The target was a 3H domain-containing protein from Clostridioides difficile, or possibly one domain of it. Its site comprised helical surfaces and adjoining loops, where acidic and basic side chains lay among a few nonpolar ones.

Target sequence: MRARGFEIIATPQGYIIYNQPYFTKQIKCKNHKDSKEIYDELKIIVDLGGIIKDVIVNHPTYGQITAELNIYSKMDIDNFMKKVETNEFKQLSVLTECSHIHTIEAIKEETIEAIVKELKDNGILS

The starting binder was a nanobody: EVQLVESGGGVVQPGGSLRLSCVASRITISNRLMAWYRQTPGNQRDWLATIFSGGGLEYADSVKGRFTVSRDNAKNTVYLQMNSLRPEDTALYYCRDIINNYWGQGTLVTVSS

This is the structural model for those sequences.
């Protein structure tokens, strides 16, 4: 688990803790054909070093649906996918019906850029 | 050690067809996010097509309708069927395991009139 905005840095004078803002970007993704495409999308982001903060869907019938996710590990992905696959949270099933937005965070800007490129290359970005 | 080995490249006339194969060893390709890329000299690798872990397919606009990606789990192989080939399709074609970032060595396709 990473502490948001905090880091321990070794210096010639000792150790310090300082706040370092994460880089943040909202990305719009196509609706998925099935739950395994949801998994693939999340895995790409996490394996490149991204954190998935949320999902936002502007559903034509139900209006705006927002959920905090805070996915930063494979275990978080697996837990999320169980909820989606069992329809335990009906709101999450909209990911196969509608495009959606994720807020992603990373320590480095180049991590965000790599994520965007990889998602674009696989036809995930809308 | 994981290896991806592409084959099936060759010389073909415009309008022709080729089927590329990507055979994997030391991993199973079922339920894996796999993709095809191509590269011309002096350029970066261009994404062409992806087969998602659940079997979903996506294609780059430049090849949509002409190329089809598929997989045969029994043979541990991903295919790229290329139809209606054009001179601009001349390139070195690569298979990739996206998540683990494994690349094959490439197979050369030459489309010449």
């Amino acid at each position: 688990m990473r502490a948001r905005g905090f880091e321990i840095i070794a210096t010639p004078q000792g150790y310090i803790i300082y706040n370092q803002p994460y880089f943040t970007k909202q990305i719009k993704c196509k609706n998925h054909k099935d739950s395994k495409e949801i998994y693939d999308e999340l895995k790409i982001i996490v394996d490149l070093g991204g954190i998935i903060k949320d999902v936002i869907v502007n559903h034509p019938t139900y209006g705006q649906i927002t959920a905090e996710l805070n996915i930063y590990s494979k275990m978080d992905i697996d837990n999320f996918m169980k909820k989606v696959e069992t329809n335990e949270f009906k709101q999450l099933s909209v990911l196969t019906e509608c495009s959606h937005i994720h807020t992603i965070e990373a320590i480095k800007e180049e991590t965000i850029e790599a994520i965007v490129k990889e998602l674009k290359d696989n036809g995930i970005l809308s | 050690e994981v290896q991806l080995v592409e084959s099936g490249g060759g010389v073909v006339q415009p309008g022709g067809s080729l089927r590329l194969s990507c055979v994997a060893s030391r991993i199973t390709i079922s339920n894996r996010l796999m993709a095809w890329y191509r590269q011309t000299p002096g350029n970066q690798r261009d994404w062409l097509a992806t087969i998602f872990s659940g079997g979903g397919l996506e294609y780059a606009d430049s090849v949509k309708g002409r190329f089809t990606v598929s997989r045969d789990n029994a043979k541990n192989t991903v295919y790229l069927q290329m139809n209606s080939l054009r001179p601009e399709d001349t390139a070195l074609y690569y298979c990739r395991d996206i998540i683990n970032n494994y690349w094959g060595q490439g197979t050369l396709v030459t489309v010449s009139s």

Residues are numbered sequentially along each chain, not by an antibody scheme. Each design was made from the best so far, the incumbent, and compared with it. All structures and binding outcomes were computed rather than measured.

## Design 1: R96->A

Binder R96, in CDR3, formed a salt bridge with target E118. The R96->A variant was predicted to be a far weaker binder than the incumbent, the starting nanobody. It could not be placed reliably on the target, but loss of the charge pair was a likely cause.

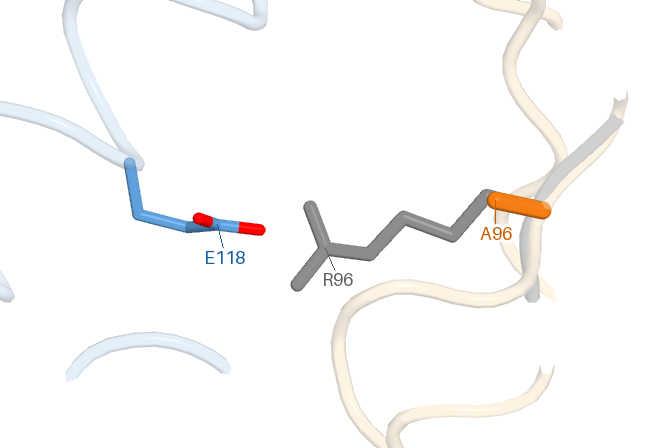
R96->A overlaid on the earlier pose, with the old side chain gray, the new one orange and target E118 blue. These views use one predicted model apiece and draw its polar contacts as dashes; a bond that most other predictions lack is treated as absent in the text.

## Design 2: A35->T

Binder A35, in CDR1, only grazed target N122. With A35->T, the modelled grip was far worse. Threonine also just grazed N122, but contacts shifted elsewhere. Binder N31 and S53 gained hydrogen bonds to target K36 and binder F52 met target N122, while binder L33 left target I44 and binder L57 lost its backbone bond to target K33. The branched side chain may have disturbed the seating of the loops.

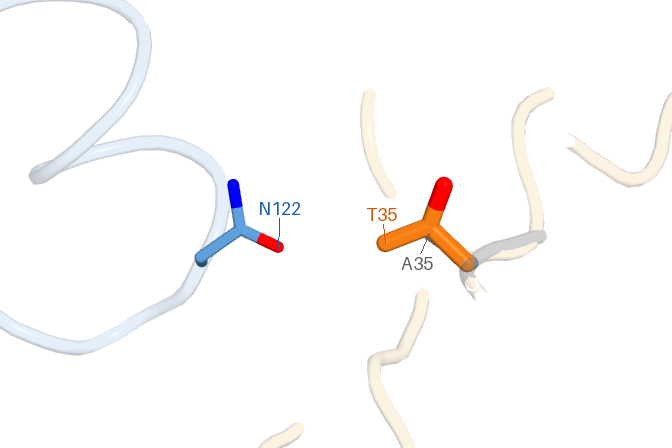
A35->T beside target N122.

## Design 3: G56->S

Binder G56, in CDR2, lay at the edge of contact with target E37. With G56->S present, the hold was expected to tighten, and this design became the incumbent. Serine hydrogen-bonded to target E37 and packed against target K33, suggesting that a small hydroxyl group suited the nearby carboxylate. Binder F52 also gained contact with target N122, although binder W47 left target G123 and binder L57 lost its backbone bond to target K33.

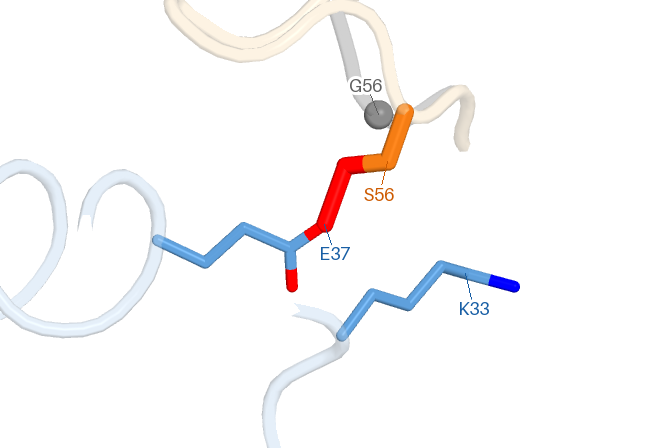
G56->S with target K33 and E37.

## Design 4: S56->Q

S56->Q put a longer amide in place of the serine that engaged target K33 and E37. Against the incumbent, the variant ranked far lower for predicted binding. No dependable arrangement emerged. Glutamine can also donate hydrogen bonds, so its length was the more probable fault.

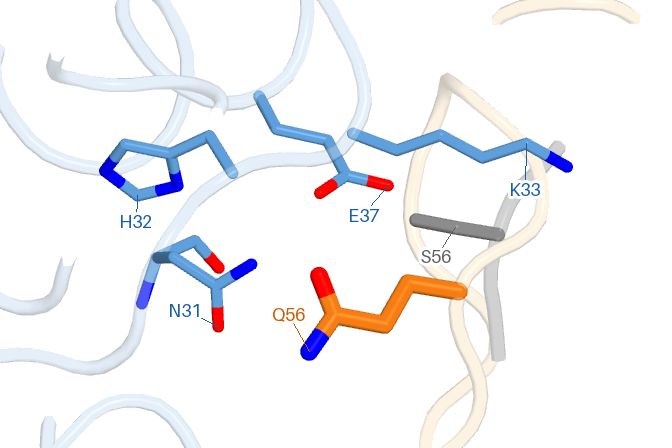
S56->Q with target N31, H32, K33 and E37.

## Design 5: F52->I

The ring of binder F52, in CDR2, rested against target E37, D40, N122 and I124. F52->I severely impaired computed binding and left the binder's placement uncertain. Isoleucine kept the nonpolar character but presumably could not cover the same surface as a flat ring.

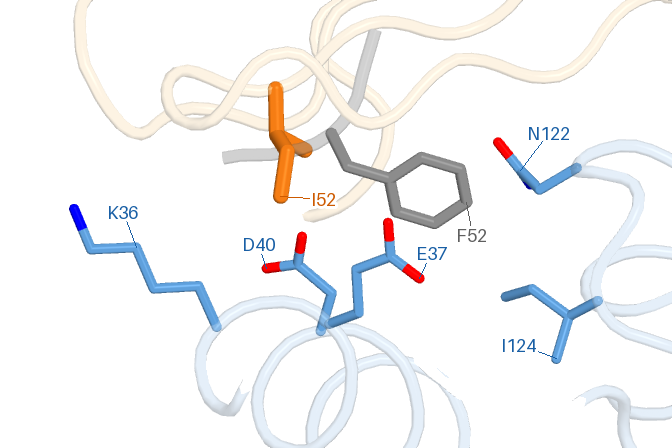
F52->I overlaid on the earlier pose, with target K36, E37, D40, N122 and I124.

## Design 6: E58->D

Binder E58, in CDR2, made a salt bridge with target K30 and lay against target G123. The E58->D variant was a far weaker predicted binder than the incumbent. Aspartate merely brushed target K30, N122 and G123, apparently too short to carry the same charge within reach.

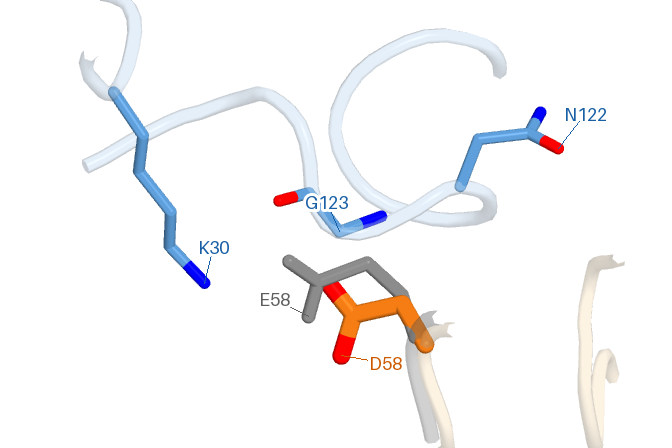
E58->D with target K30, N122 and G123.

## Design 7: G54->N

Binder G54, in CDR2, made glancing contact with target D34 and K36. With G54->N, the binder was predicted to grip far worse, and its position was poorly defined. The turn may have needed glycine's backbone freedom or lacked room for a side chain.

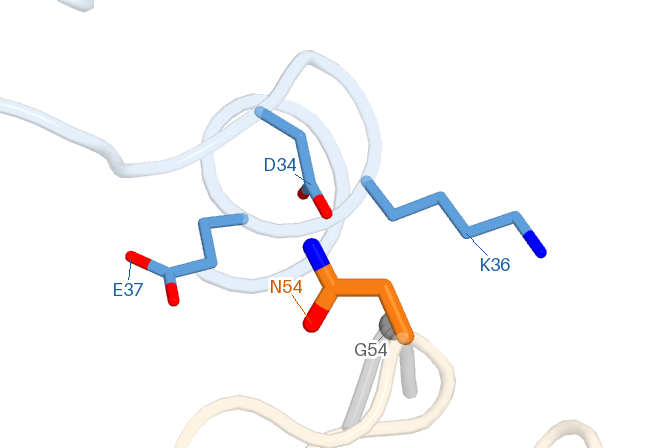
G54->N overlaid on the earlier pose, with target D34, K36 and E37.

## Design 8: F52->T

F52->T substituted a small polar residue for the ring spanning target E37, D40, N122 and I124. The hold was expected to loosen greatly. No trustworthy complex resulted, but as with isoleucine, loss of the broad aromatic face was a plausible reason.

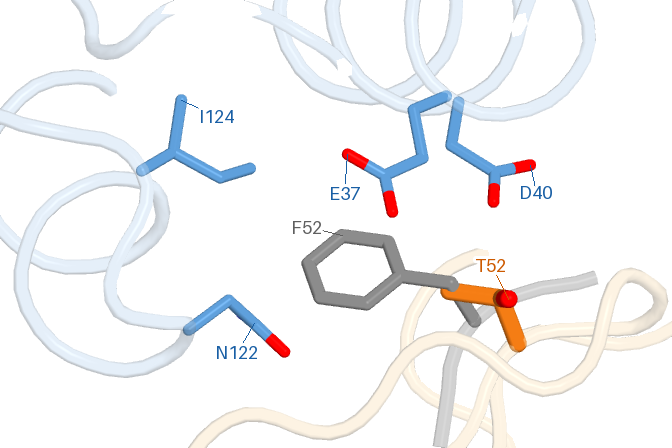
F52->T overlaid on the earlier pose, with target E37, D40, N122 and I124.

## Design 9: A35->P

A35->P introduced proline at the CDR1 position that skimmed target N122. The variant ranked about equally with the incumbent for predicted binding and was not retained. Proline likewise skimmed N122. Binder Y37 gained packing and a hydrogen bond with target D121, and binder L57 regained its bond to target K33. Binder S56, E58 and I99 lost packing against target K33, G123 and I44, respectively, perhaps cancelling the gains. The local contacts did not explain why proline was tolerated and threonine was not.

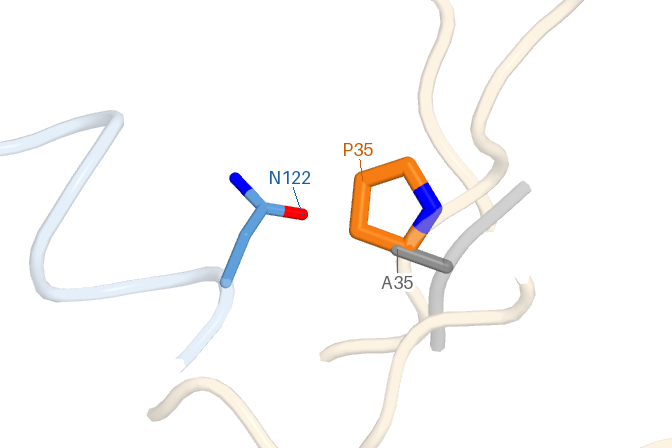
A35->P beside target N122.

## Design 10: I99->R

Binder I99, in CDR3, leaned on target K43 and I44. I99->R sharply reduced modelled binding and gave no reliable geometry. It probably sacrificed nonpolar packing while bringing a positive charge toward the target lysine.

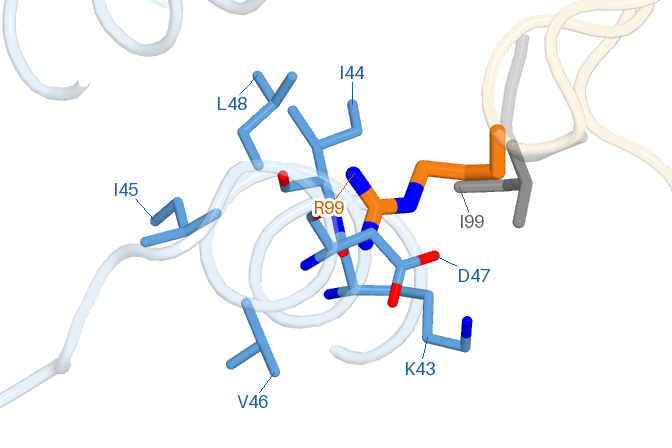
I99->R overlaid on the earlier pose, with target K43 through L48.

## Design 11: S53->W

Binder S53, in CDR2, hydrogen-bonded to target D40 through both backbone and side chain. The S53->W variant was computed to be a much weaker binder than the incumbent. Its placement was doubtful, and the likely costs were the missing hydroxyl and the bulk of the indole.

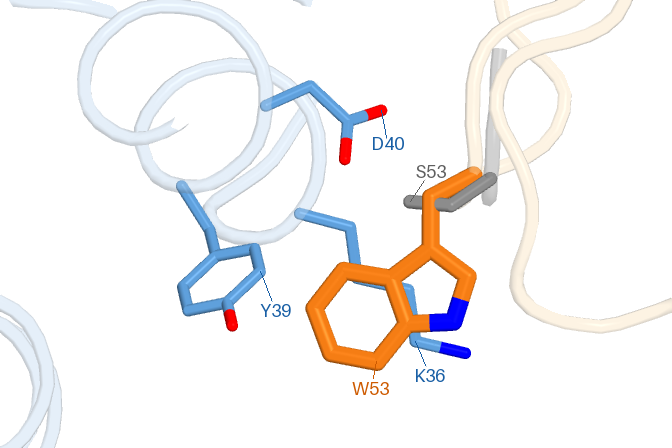
S53->W with target K36, Y39 and D40.

## Design 12: F52->D

F52->D placed a carboxylate where the binder's ring met target E37, D40, N122 and I124. With this edit, the predicted grip was far worse, and no convincing complex was found. Repulsion from target E37 and D40 may have compounded the loss of the ring.

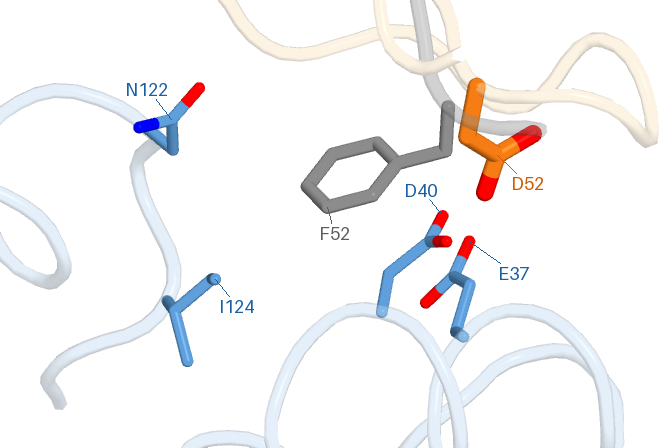
F52->D overlaid on the earlier pose, with target E37, D40, N122 and I124.

## Design 13: I98->D

In the incumbent, I98 of CDR3 touched target E118 and N122 only lightly. With I98->D present, the hold was expected to loosen drastically. The new contacts could not be established, although an acid near target E118 could have been unfavorable.

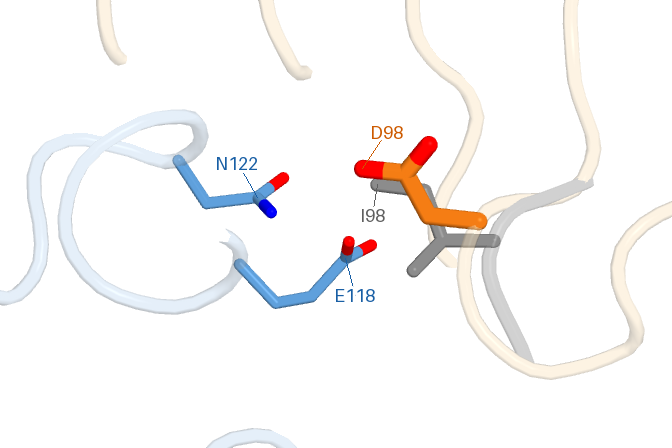
I98->D overlaid on the earlier pose, with target E118 and N122.

## Design 14: E58->R

E58->R reversed the charge of the binder residue that paired with target K30 and rested on target G123. Benchmarked against the incumbent, the variant ranked higher for predicted binding and replaced it, with G56->S carried along.

Arginine formed a salt bridge with target E37, hydrogen-bonded to the backbone of target N31 and G123, and packed against target K33 and G123. In the binder's framework, Y37 gained packing and a hydrogen bond with target D121, and W47 returned to target G123. The reach and hydrogen-bonding capacity of arginine seemed to outweigh the like charge of nearby target K30.

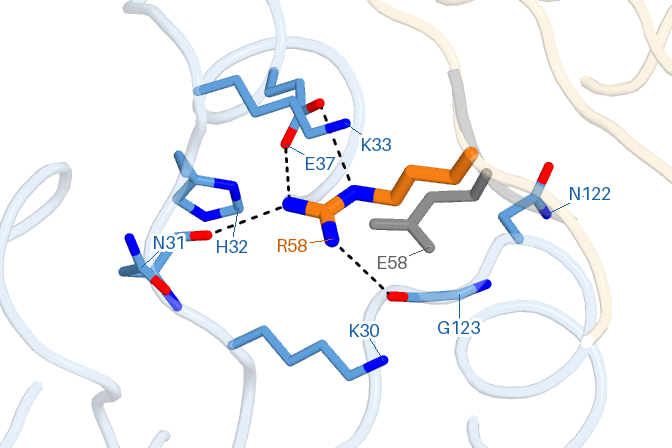
E58->R with target K30, N31, K33, E37, N122 and G123.

## Design 15: T50->G

Binder T50, in CDR2, packed against target N122 and hydrogen-bonded to it. T50->G impaired predicted binding. Glycine kept no consistent target contact, and binder Y37 lost its interactions with target D121, suggesting that threonine also supported the neighboring framework contact.

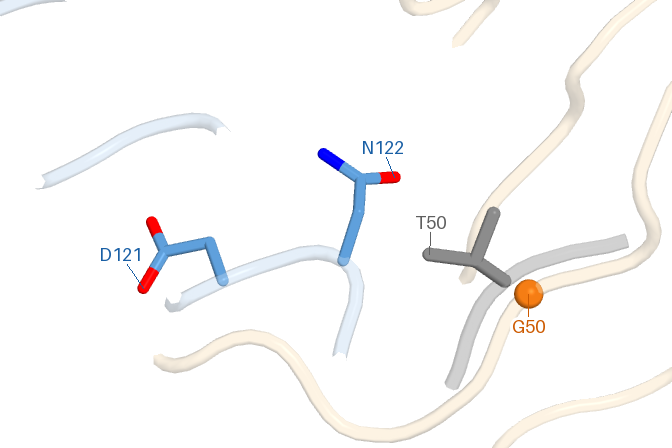
T50->G with target D121 and N122.

## Design 16: L57->I

In this incumbent, L57 of CDR2 again made a backbone hydrogen bond to target K33. The L57->I variant was essentially no different in computed binding, and leucine stayed. The bond persisted, presumably because a main-chain contact depended little on which isomer was attached.

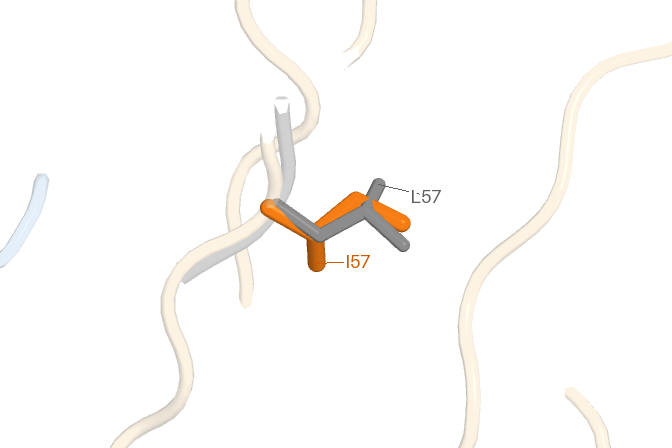
L57->I, with no target residue near enough to be drawn.

## Design 17: R96->L

R96->L exchanged the CDR3 partner of target E118 for a sizeable nonpolar residue. With this edit, the binder was predicted to grip worse. Leucine found no lasting target contact. Together with the alanine result in the starting nanobody, this suggested that bulk could not stand in for the salt bridge.

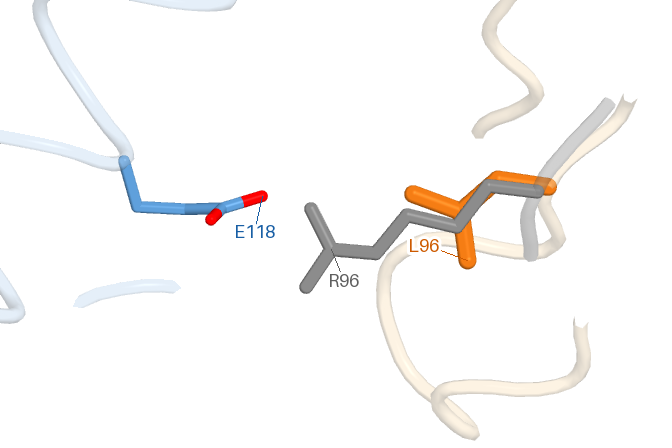
R96->L with target E118.

## What the predictions favored

The best design carried G56->S + E58->R. Its predicted binding was far better than that of the start, and its interface was modelled with confidence.

Final sequence: EVQLVESGGGVVQPGGSLRLSCVASRITISNRLMAWYRQTPGNQRDWLATIFSGGSLRYADSVKGRFTVSRDNAKNTVYLQMNSLRPEDTALYYCRDIINNYWGQGTLVTVSS

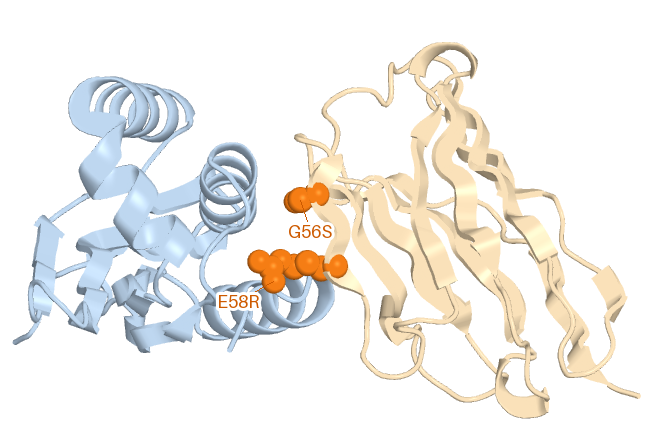
The final complex, with the target pale blue, the binder pale orange and the side chains changed by G56->S + E58->R as orange spheres.

The predictions favored an interface centered on the binder's CDR2. It called for an aromatic ring at 52 across target E37, D40, N122 and I124, and small hydroxyl-bearing residues at 50, 53 and 56 for target N122, D40 and E37, respectively. Position 58 did best with arginine, long enough to reach target E37 and the loop backbones.

In CDR3, the preferred residues were a positive R96 opposite target E118 and nonpolar I98 and I99 against target E118, K43 and I44. Binder L33 lay on target D40 and I44, and framework Y37 and W47 engaged target D121, although these positions were never edited.

The predictions argued against removing the ring at binder position 52, the side chain at 50 or the charge at 96, and against enlarging G54 or the serines at 53 and 56. They also disfavored threonine at 35, aspartate at 58 or 98, and arginine at 99.